Reading a Two-Helix Binder Against a Cu-Zn Superoxide Dismutase, One Change at a Time

Let's begin with a tryptophan, the only one in the whole target chain. It sat on a strand, at the edge of the surface our binder was meant to cover. The target was Superoxide dismutase [Cu-Zn] from Rhizobiaceae, an enzyme that disposes of superoxide; the sequence used may be one domain of it.

Target sequence: MMRTMIAIACAAGMAGAASAQQSSQTATAEFVGKDGTDIGRATLTAGGKGVLIEMEISGLPKDTWVAFHAHEMGRCDPKDGFESAGKHFAGEDENAEHGFLASNGPHAGDMPNQYVGADGTLRAQVFNSFVSLDDRATALRGRALVIHVHSDDNRSQPSGDAGDRLACAVVK

The binder was a 65-residue minibinder, two helices joined by a glycine-rich loop.

Starting binder: QDPEFEKEFLKQLLQMQMEMHELLYELRKGGGKADPKLLAELKKKIEEYQKVQREMQERIAKAAQ

In silico complex, binder last:
């Protein structure tokens, strides 16, 4: 049994990483770009009514708006253009449409477009009240955060005409 | 930048997202037929949110220099 000393934590004797009861839990996500290199990270903090996502990602297209979404699968394989991350994370309503402006939307993982500065770096603080870190149907942990090449038009199906995936990070 | 400044921006962004959430909730009560006035208001709120976030990003970037 690897790391038996972790099992000494009073809260859990189960195998693997035990998550102690932490009401203000945090998570992290390391972004990889299309060439597989590390280009940034996010820190996620659970609040009483959602999740605060703080991130800094470099090497992105300069002086433009890009789409930012949570995706269903926690896999970021640059070799398939991050298709491994799957579709947008819908949350509790599996039948929800994409986009804030769609009549039957949004997905829980839909978030506002983000601006990439003149140095090619996205610096953002995003609060999402439709998600949690660990509450089953709304949980972000174990899913992916994805940056797209274009901005989200907030209504086109299935992805807001956001285009190719430029960066991906698994929430852990 | 100082922690008080960032706290104020986060508070503003949270309030704006809660207002967007309320609009989205009202739109869904329409049974799939979106009220054009609510959609226009939501679009305005999205634009306002993006302005505030860009301002925050620019100030954070300046502080990192």
């Amino acid at each position: 049994m690897m790391r038996t000393m972790i099992a000494i934590a009073c809260a859990a004797g189960m195998a693997g990483a035990a998550s102690a009861q932490q009401s203000s839990q945090t998570a992290t996500a390391e972004f990889v770009g299309k060439d597989g290199t590390d280009i940034g990270r996010a820190t996620l903090t659970a609040g009483g009514k959602g999740v605060l996502i703080e991130m800094e990602i470099s090497g992105l297209p300069k002086d433009t708006w890009v789409a930012f979404h949570a995706h269903e699968m926690g896999r970021c394989d640059p070799k398939d253009g991050f298709e491994s991350a799957g579709k947008h994370f819908a949350g509790e309503d599996e039948n929800a449409e994409h986009g804030f402006l769609a009549s039957n939307g949004p997905h829980a993982g839909d978030m506002p477009n983000q601006y990439v500065g003149a140095d090619g770096t996205l610096r953002a603080q995003v609060f999402n009240s439709f998600v949690s870190l660990d509450d089953r149907a709304t949980a972000l942990r174990g899913r992916a955060l994805v940056i797209h090449v274009h901005s989200d038009d907030n209504r086109s199906q299935p992805s807001g005409d956001a285009g190719d995936r430029l960066a991906c990070a698994v929430v852990k | 930048q100082d922690p008080e400044f960032e706290k104020e921006f986060l508070k503003q962004l949270l309030q704006m997202q809660m207002e967007m959430h309320e609009l989205l909730y009202e739109l869904r009560k329409g049974g799939g037929k979106a009220d054009p006035k609510l959609l226009a208001e939501l679009k305005k709120k999205i634009e306002e949110y993006q302005k505030v976030q860009r301002e925050m990003q620019e100030r954070i970037a300046k502080a990192a220099q």

That tryptophan was W65. Near it ran the strand residues Q114, Y115 and R123 to N128, and beyond them lay loops carrying F100, L101, P106, P112 and F130. So the site was part greasy, part polar, with many backbone groups open to hydrogen bonds. In the starting model, the binder's first helix faced F100, Q125, F127 and F130, while its second covered W65, L101, P112, Y115 and R123.

Every structure and every outcome here was computed; nothing was measured at the bench.

Each mutant carried one change and was compared with the reference, meaning the best design up to that point.

1. The first change was L39->Y, near the start of the binder's second helix. L39 had rested against the target's L101. In silico, the mutant performed on a par with the reference, so L39 stayed. Y39 kept the L101 contact and added a hydrogen bond to the backbone of S103, while I60 of the binder now touched R123. Perhaps the aromatic ring simply replaced one greasy contact with another; the extra hydrogen bond brought no predicted gain.

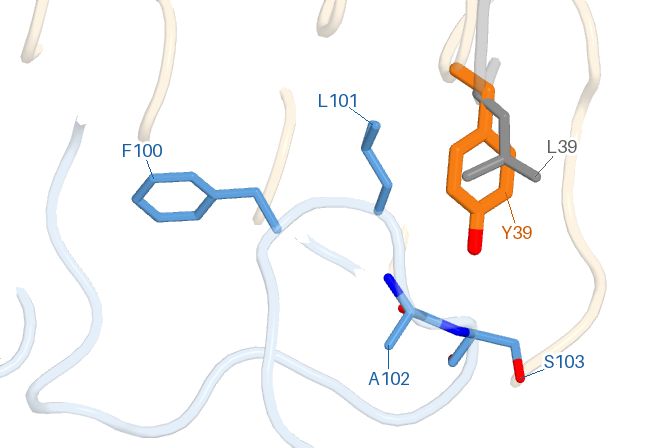
Close-up of L39->Y with target residues F100, L101, A102 and S103; the old side chain is gray, the new one orange and the target blue. Each close-up shows one of several predicted models, with close polar atoms joined by dashes; the text counts only contacts that most of the models share.

2. Next came M56->K, further along the second helix. M56 had made only marginal contact with the target's Q125. This mutant outperformed the reference in silico and became the new reference. K56 formed a hydrogen bond with Q125, Y49 gained one with Q114, and I60 reached R123. In exchange, R28 and Q57 lost their hydrogen bonds to the backbones of P106 and Y115. A likely reason is that a charged, polar chain suited polar Q125 better than methionine did.

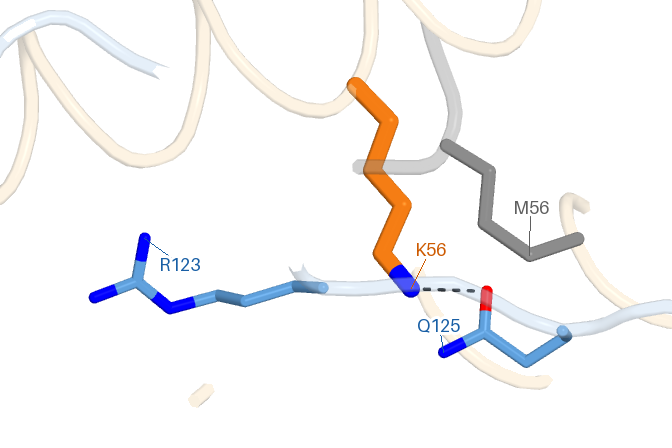
Close-up of M56->K with target residues R123 and Q125.

3. In the first helix, the change was M20->I. M20 had lain against the target's F100. By the model, the mutant was less likely to bind, and M20 was kept. I20 had no lasting contact with the target, and I46 on the other helix let go of L101. Both side chains are greasy, so the shorter, branched shape of isoleucine probably cost the reach to F100.

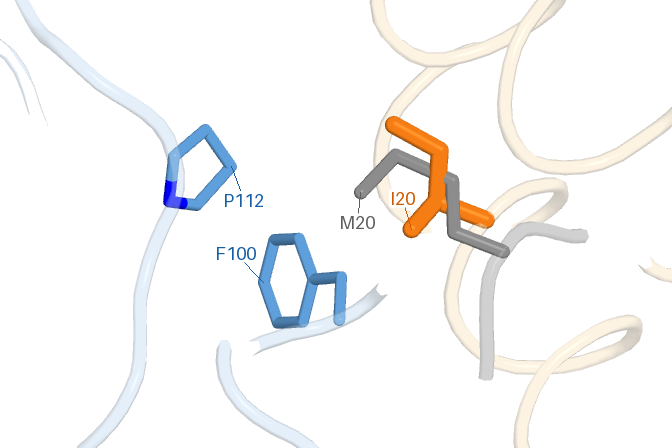
Close-up of M20->I with target residues F100 and P112.

4. L42->H came next, in the second helix. L42 had been in contact with two target residues, F100 and L101. The mutant underperformed the reference by a wide margin in silico, and L42 remained. The model could not place the mutant reliably, so there were no new contacts to interpret. Histidine is more polar than leucine, which may have suited this greasy pair poorly.

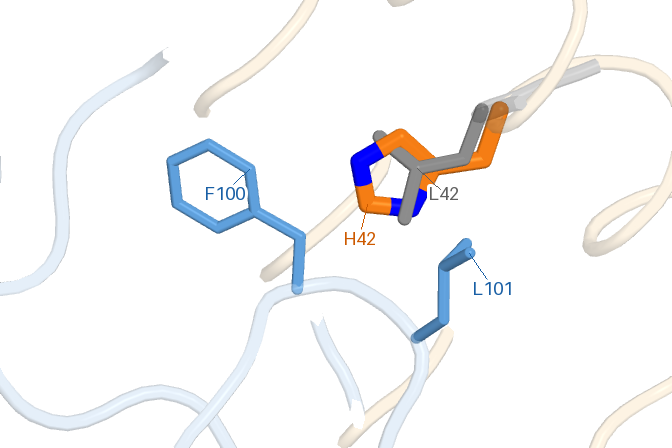
Close-up of L42->H, laid onto the earlier design's pose, with target residues F100 and L101.

5. At the end of the first helix, the change was R28->L. In the reference, R28 formed a salt bridge with the target's D93. The model rated this mutant far less likely to bind, and R28 was retained. Again no dependable placement emerged, so the new contacts are unknown. Leucine carries no charge, and losing the partner for D93 is a plausible part of the cause.

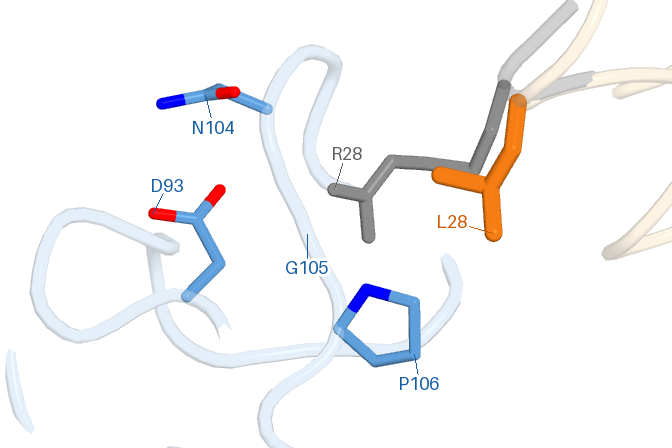
Close-up of R28->L with target residues D93, N104, G105 and P106.

6. Y25->H changed a first-helix residue that had no lasting contact with the target. In silico, the mutant outperformed the reference by a large margin, and H25 was carried forward. It formed a hydrogen bond with S129 and rested against F130. Elsewhere, Q53 gave up its hydrogen bond with the Q114 side chain for others to the backbones of N113 and Y115. Histidine is both polar and aromatic, which may be why it could serve a serine and a phenylalanine together.

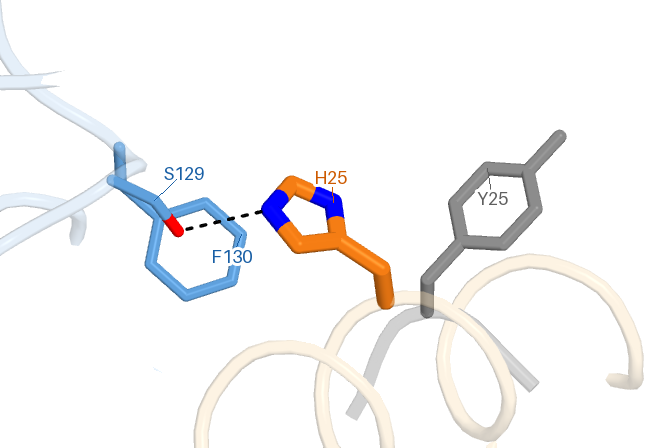
Close-up of Y25->H with target residues S129 and F130.

7. The change R54->K was in the second helix, where R54 lay against our opening tryptophan, W65, and its neighbor Y115. The model separated this mutant from the reference by nothing meaningful, and R54 stayed in place. K54 touched the same two residues. Both side chains are long and positively charged, which probably explains why the swap mattered so little.

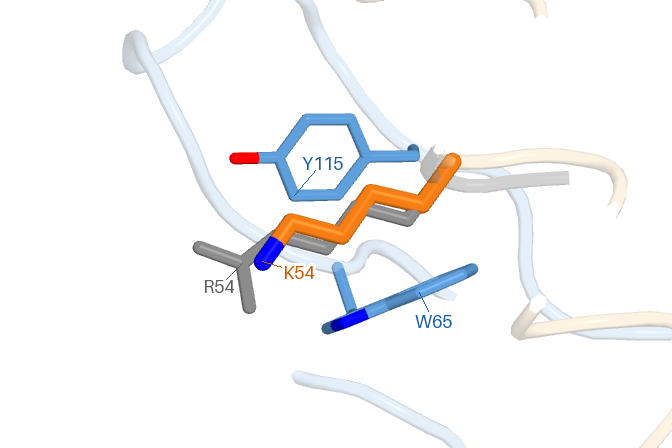
Close-up of R54->K with target residues W65 and Y115.

8. Y49->N was also in the second helix. Y49 had covered the target's P112 and formed a hydrogen bond with Q114. Here the mutant was far less likely to bind, by the model, so Y49 was kept. N49 still met P112 but not Q114. The first helix shifted its contacts too: L13, L14 and M20 gained some, on Q125, F127 and F100, while Q17, H21 and H25 lost theirs to the Q125 backbone, N128 and S129. Asparagine is smaller and has no ring, so it was likely a poor stand-in for tyrosine.

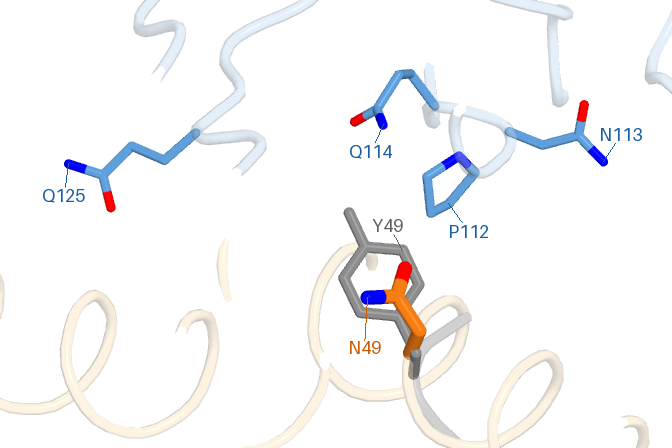
Close-up of Y49->N with target residues P112, N113, Q114 and Q125.

9. Position 42 was changed again, this time L42->F, with the leucine still set against F100 and L101. In silico, the mutant fell far short of the reference, and L42 held its place. As with histidine, the model gave no placement worth trusting. Phenylalanine is as greasy as one could ask, so polarity cannot be the whole story at this position; its larger, flat ring may not have fitted where leucine did.

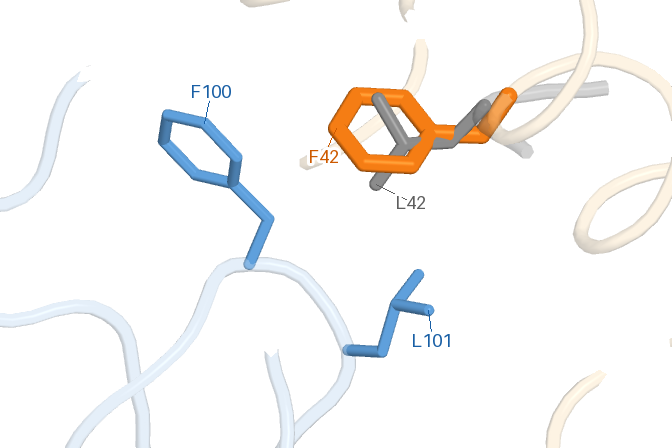
Close-up of L42->F with target residues F100 and L101.

10. In the first helix, L14->F altered a residue that only grazed the target's L52, Q125 and F127. The mutant underperformed in silico, and L14 was kept. F14 did sit firmly against F127, and F9, L10 and L13 picked up contacts with Q125 or L52. But Q17 lost its hold on V126 and the Q125 backbone, and M18 came away from F127. The bulkier ring may have displaced useful neighbors.

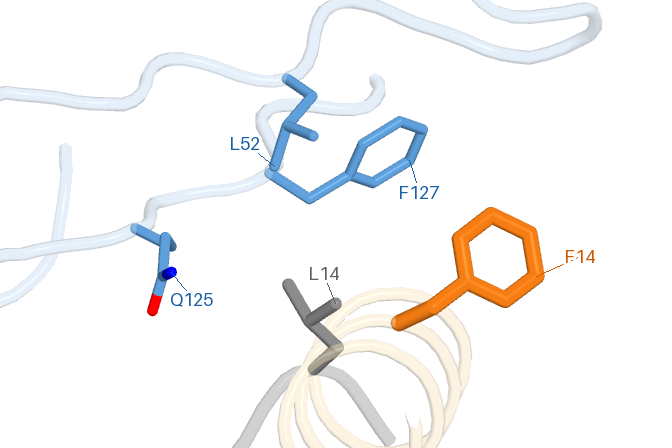
Close-up of L14->F with target residues L52, Q125 and F127.

11. Position 28 came up again as R28->A. By now the modelled R28 lay against F130. The model judged the mutant far less likely to bind than the reference, and the arginine stayed. A28 had no lasting contact with the target, and Q53 exchanged its N113 backbone hydrogen bond for one with Q114. Alanine lacks both the length and the charge of arginine. Since leucine had also failed to replace it in silico, a greasy side chain of either size seemed a poor substitute.

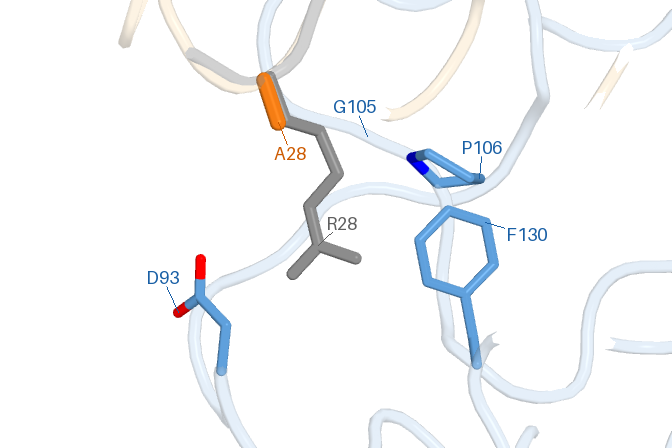
Close-up of R28->A with target residues D93, G105, P106 and F130.

12. I60->L lay near the end of the second helix, where I60 touched the target's R123. This mutant was more likely to bind, by the model, and L60 joined the reference. Its listed contact was the same as before, R123, and nothing else changed. The two side chains are equally greasy and differ only in branching, so the contacts do not explain the gain.

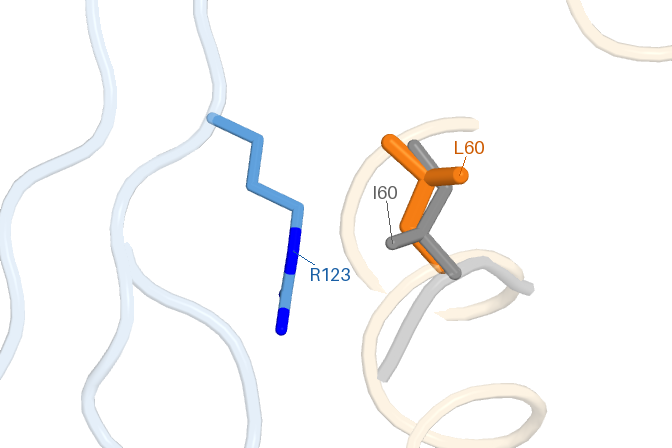
Close-up of I60->L with target residue R123.

13. L10->N was in the first helix, where L10 rested against Q125. The mutant outperformed the reference in silico, and N10 was carried forward. N10 still met Q125, while D2 and E6 of the binder formed salt bridges with the target's R123 and L14 settled on F127. Q53 lost its hydrogen bond to the N113 backbone. The new pairings of opposite charge with R123 are the likeliest source of the gain, though polar asparagine beside polar Q125 may have helped.

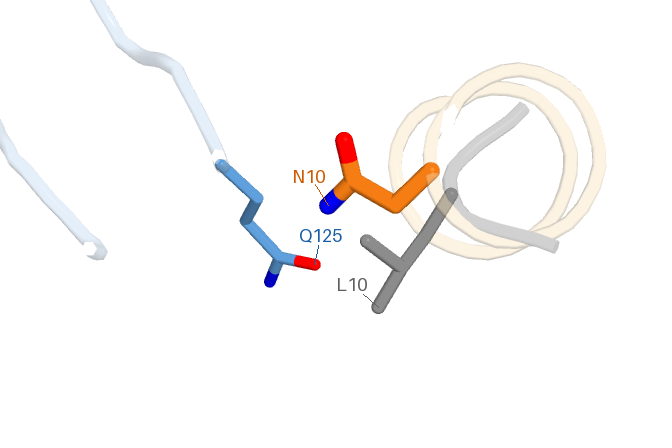
Close-up of L10->N with target residue Q125.

14. K56->M returned position 56 to its original residue. K56 now formed a hydrogen bond to the backbone of R123. In silico, the mutant matched the reference, and the lysine was kept. M56 made only slight contact with R123, while R28 regained its hydrogen bond to the P106 backbone. One gain may have offset the other loss. The advantage of lysine seen earlier did not show in this changed background.

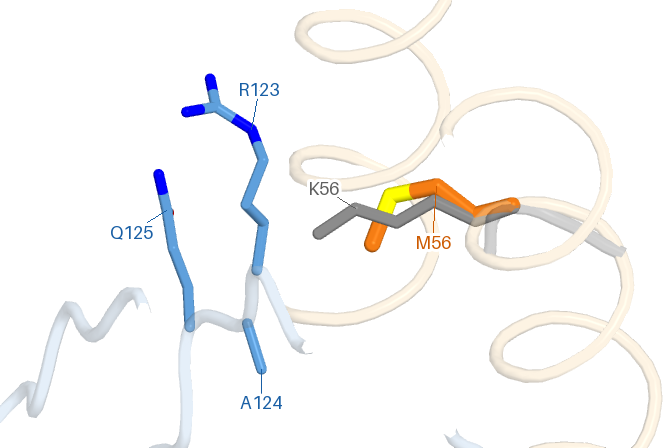
Close-up of K56->M with target residues R123, A124 and Q125.

15. In the first helix, M18->F replaced a residue that sat on the target's F127. The model saw no real difference in the likelihood of binding, and M18 stayed. F18 also sat on F127, but L14 let go of it. Both side chains are large and greasy, which probably let either one cover that phenylalanine.

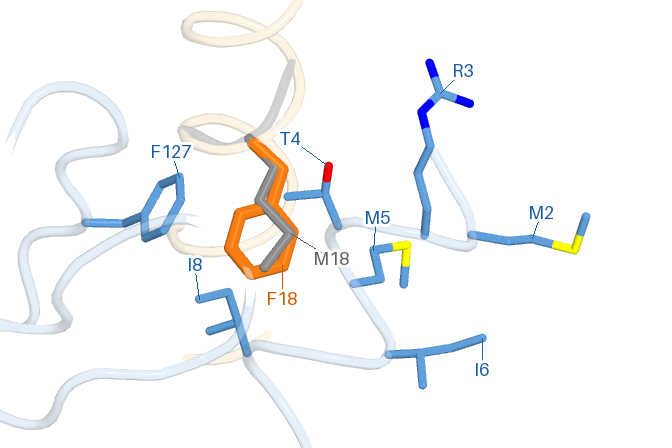
Close-up of M18->F with target residues M2, R3, T4, M5, I6, I8 and F127.

16. L24->M changed a first-helix leucine that touched F100, P106 and F130. The mutant neither outperformed nor underperformed the reference in silico, so L24 was retained. M24 reached the same three residues. Leucine and methionine are both greasy and similar in size, a likely reason for the tie.

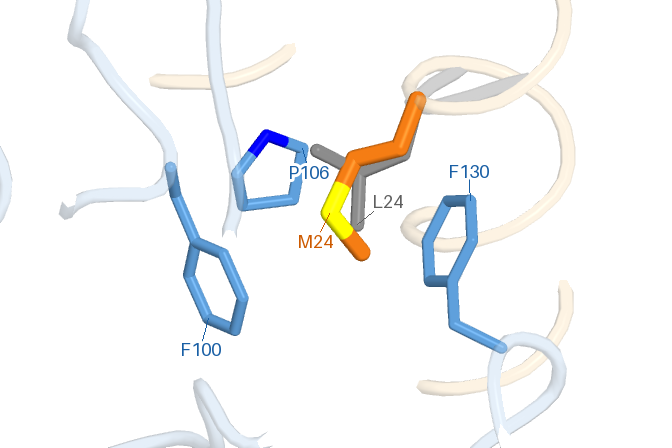
Close-up of L24->M with target residues F100, P106 and F130.

17. R54->K was then repeated in the updated reference, where R54 still lay on W65 and Y115. Once more the model placed the mutant level with the reference, and R54 remained. K54 kept both contacts. As before, a long, positively charged chain of either kind seemed to suffice.

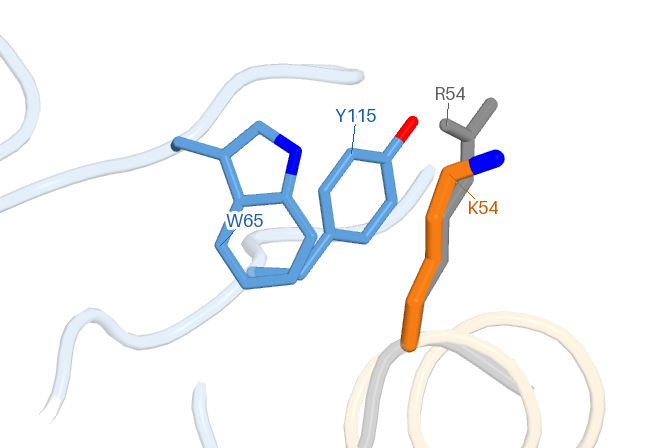
Close-up of R54->K with target residues W65 and Y115.

The best design overall was therefore the starting binder with M56->K, Y25->H, I60->L and L10->N. It outperformed the start by a large margin in silico.

Final binder: QDPEFEKEFNKQLLQMQMEMHELLHELRKGGGKADPKLLAELKKKIEEYQKVQREKQERLAKAAQ

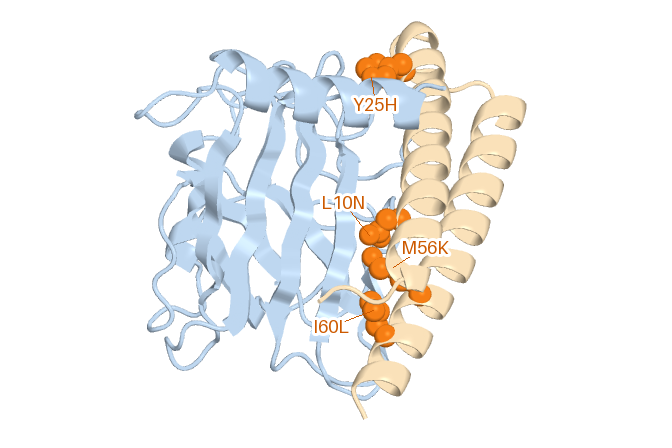
The whole final complex, with the target pale blue, the binder pale orange and the side chains that differ from the start shown as orange spheres.

So what did this target want from a binder, according to the predictions? At the greasy patch of F100 and L101, they favored leucine at position 42 and warned against both polar histidine and bulky phenylalanine. Methionine at 20 was favored over isoleucine for reaching F100, while 24 accepted leucine or methionine and 39 accepted leucine or tyrosine.

Around F130 and S129, they favored histidine at 25, which is polar and aromatic at once, and arginine at 28; leucine and alanine there were costly. Along F127, leucine at 14 was preferred to phenylalanine, but 18 tolerated methionine or phenylalanine. Tyrosine at 49, over P112 and Q114, was not to be traded for asparagine.

Near R123, the predictions favored acidic residues within reach, as D2 and E6 were once N10 was in place, and leucine at 60, for reasons the contacts leave open. Lysine at 56 helped in one background and made no difference in another. Beside W65 and Y115, arginine or lysine served equally well at 54.

The broad lesson is to match both chemistry and size: the predictions advise against stripping out the arginine at 28 or the tyrosine at 49, and against assuming that a larger greasy side chain will always do better.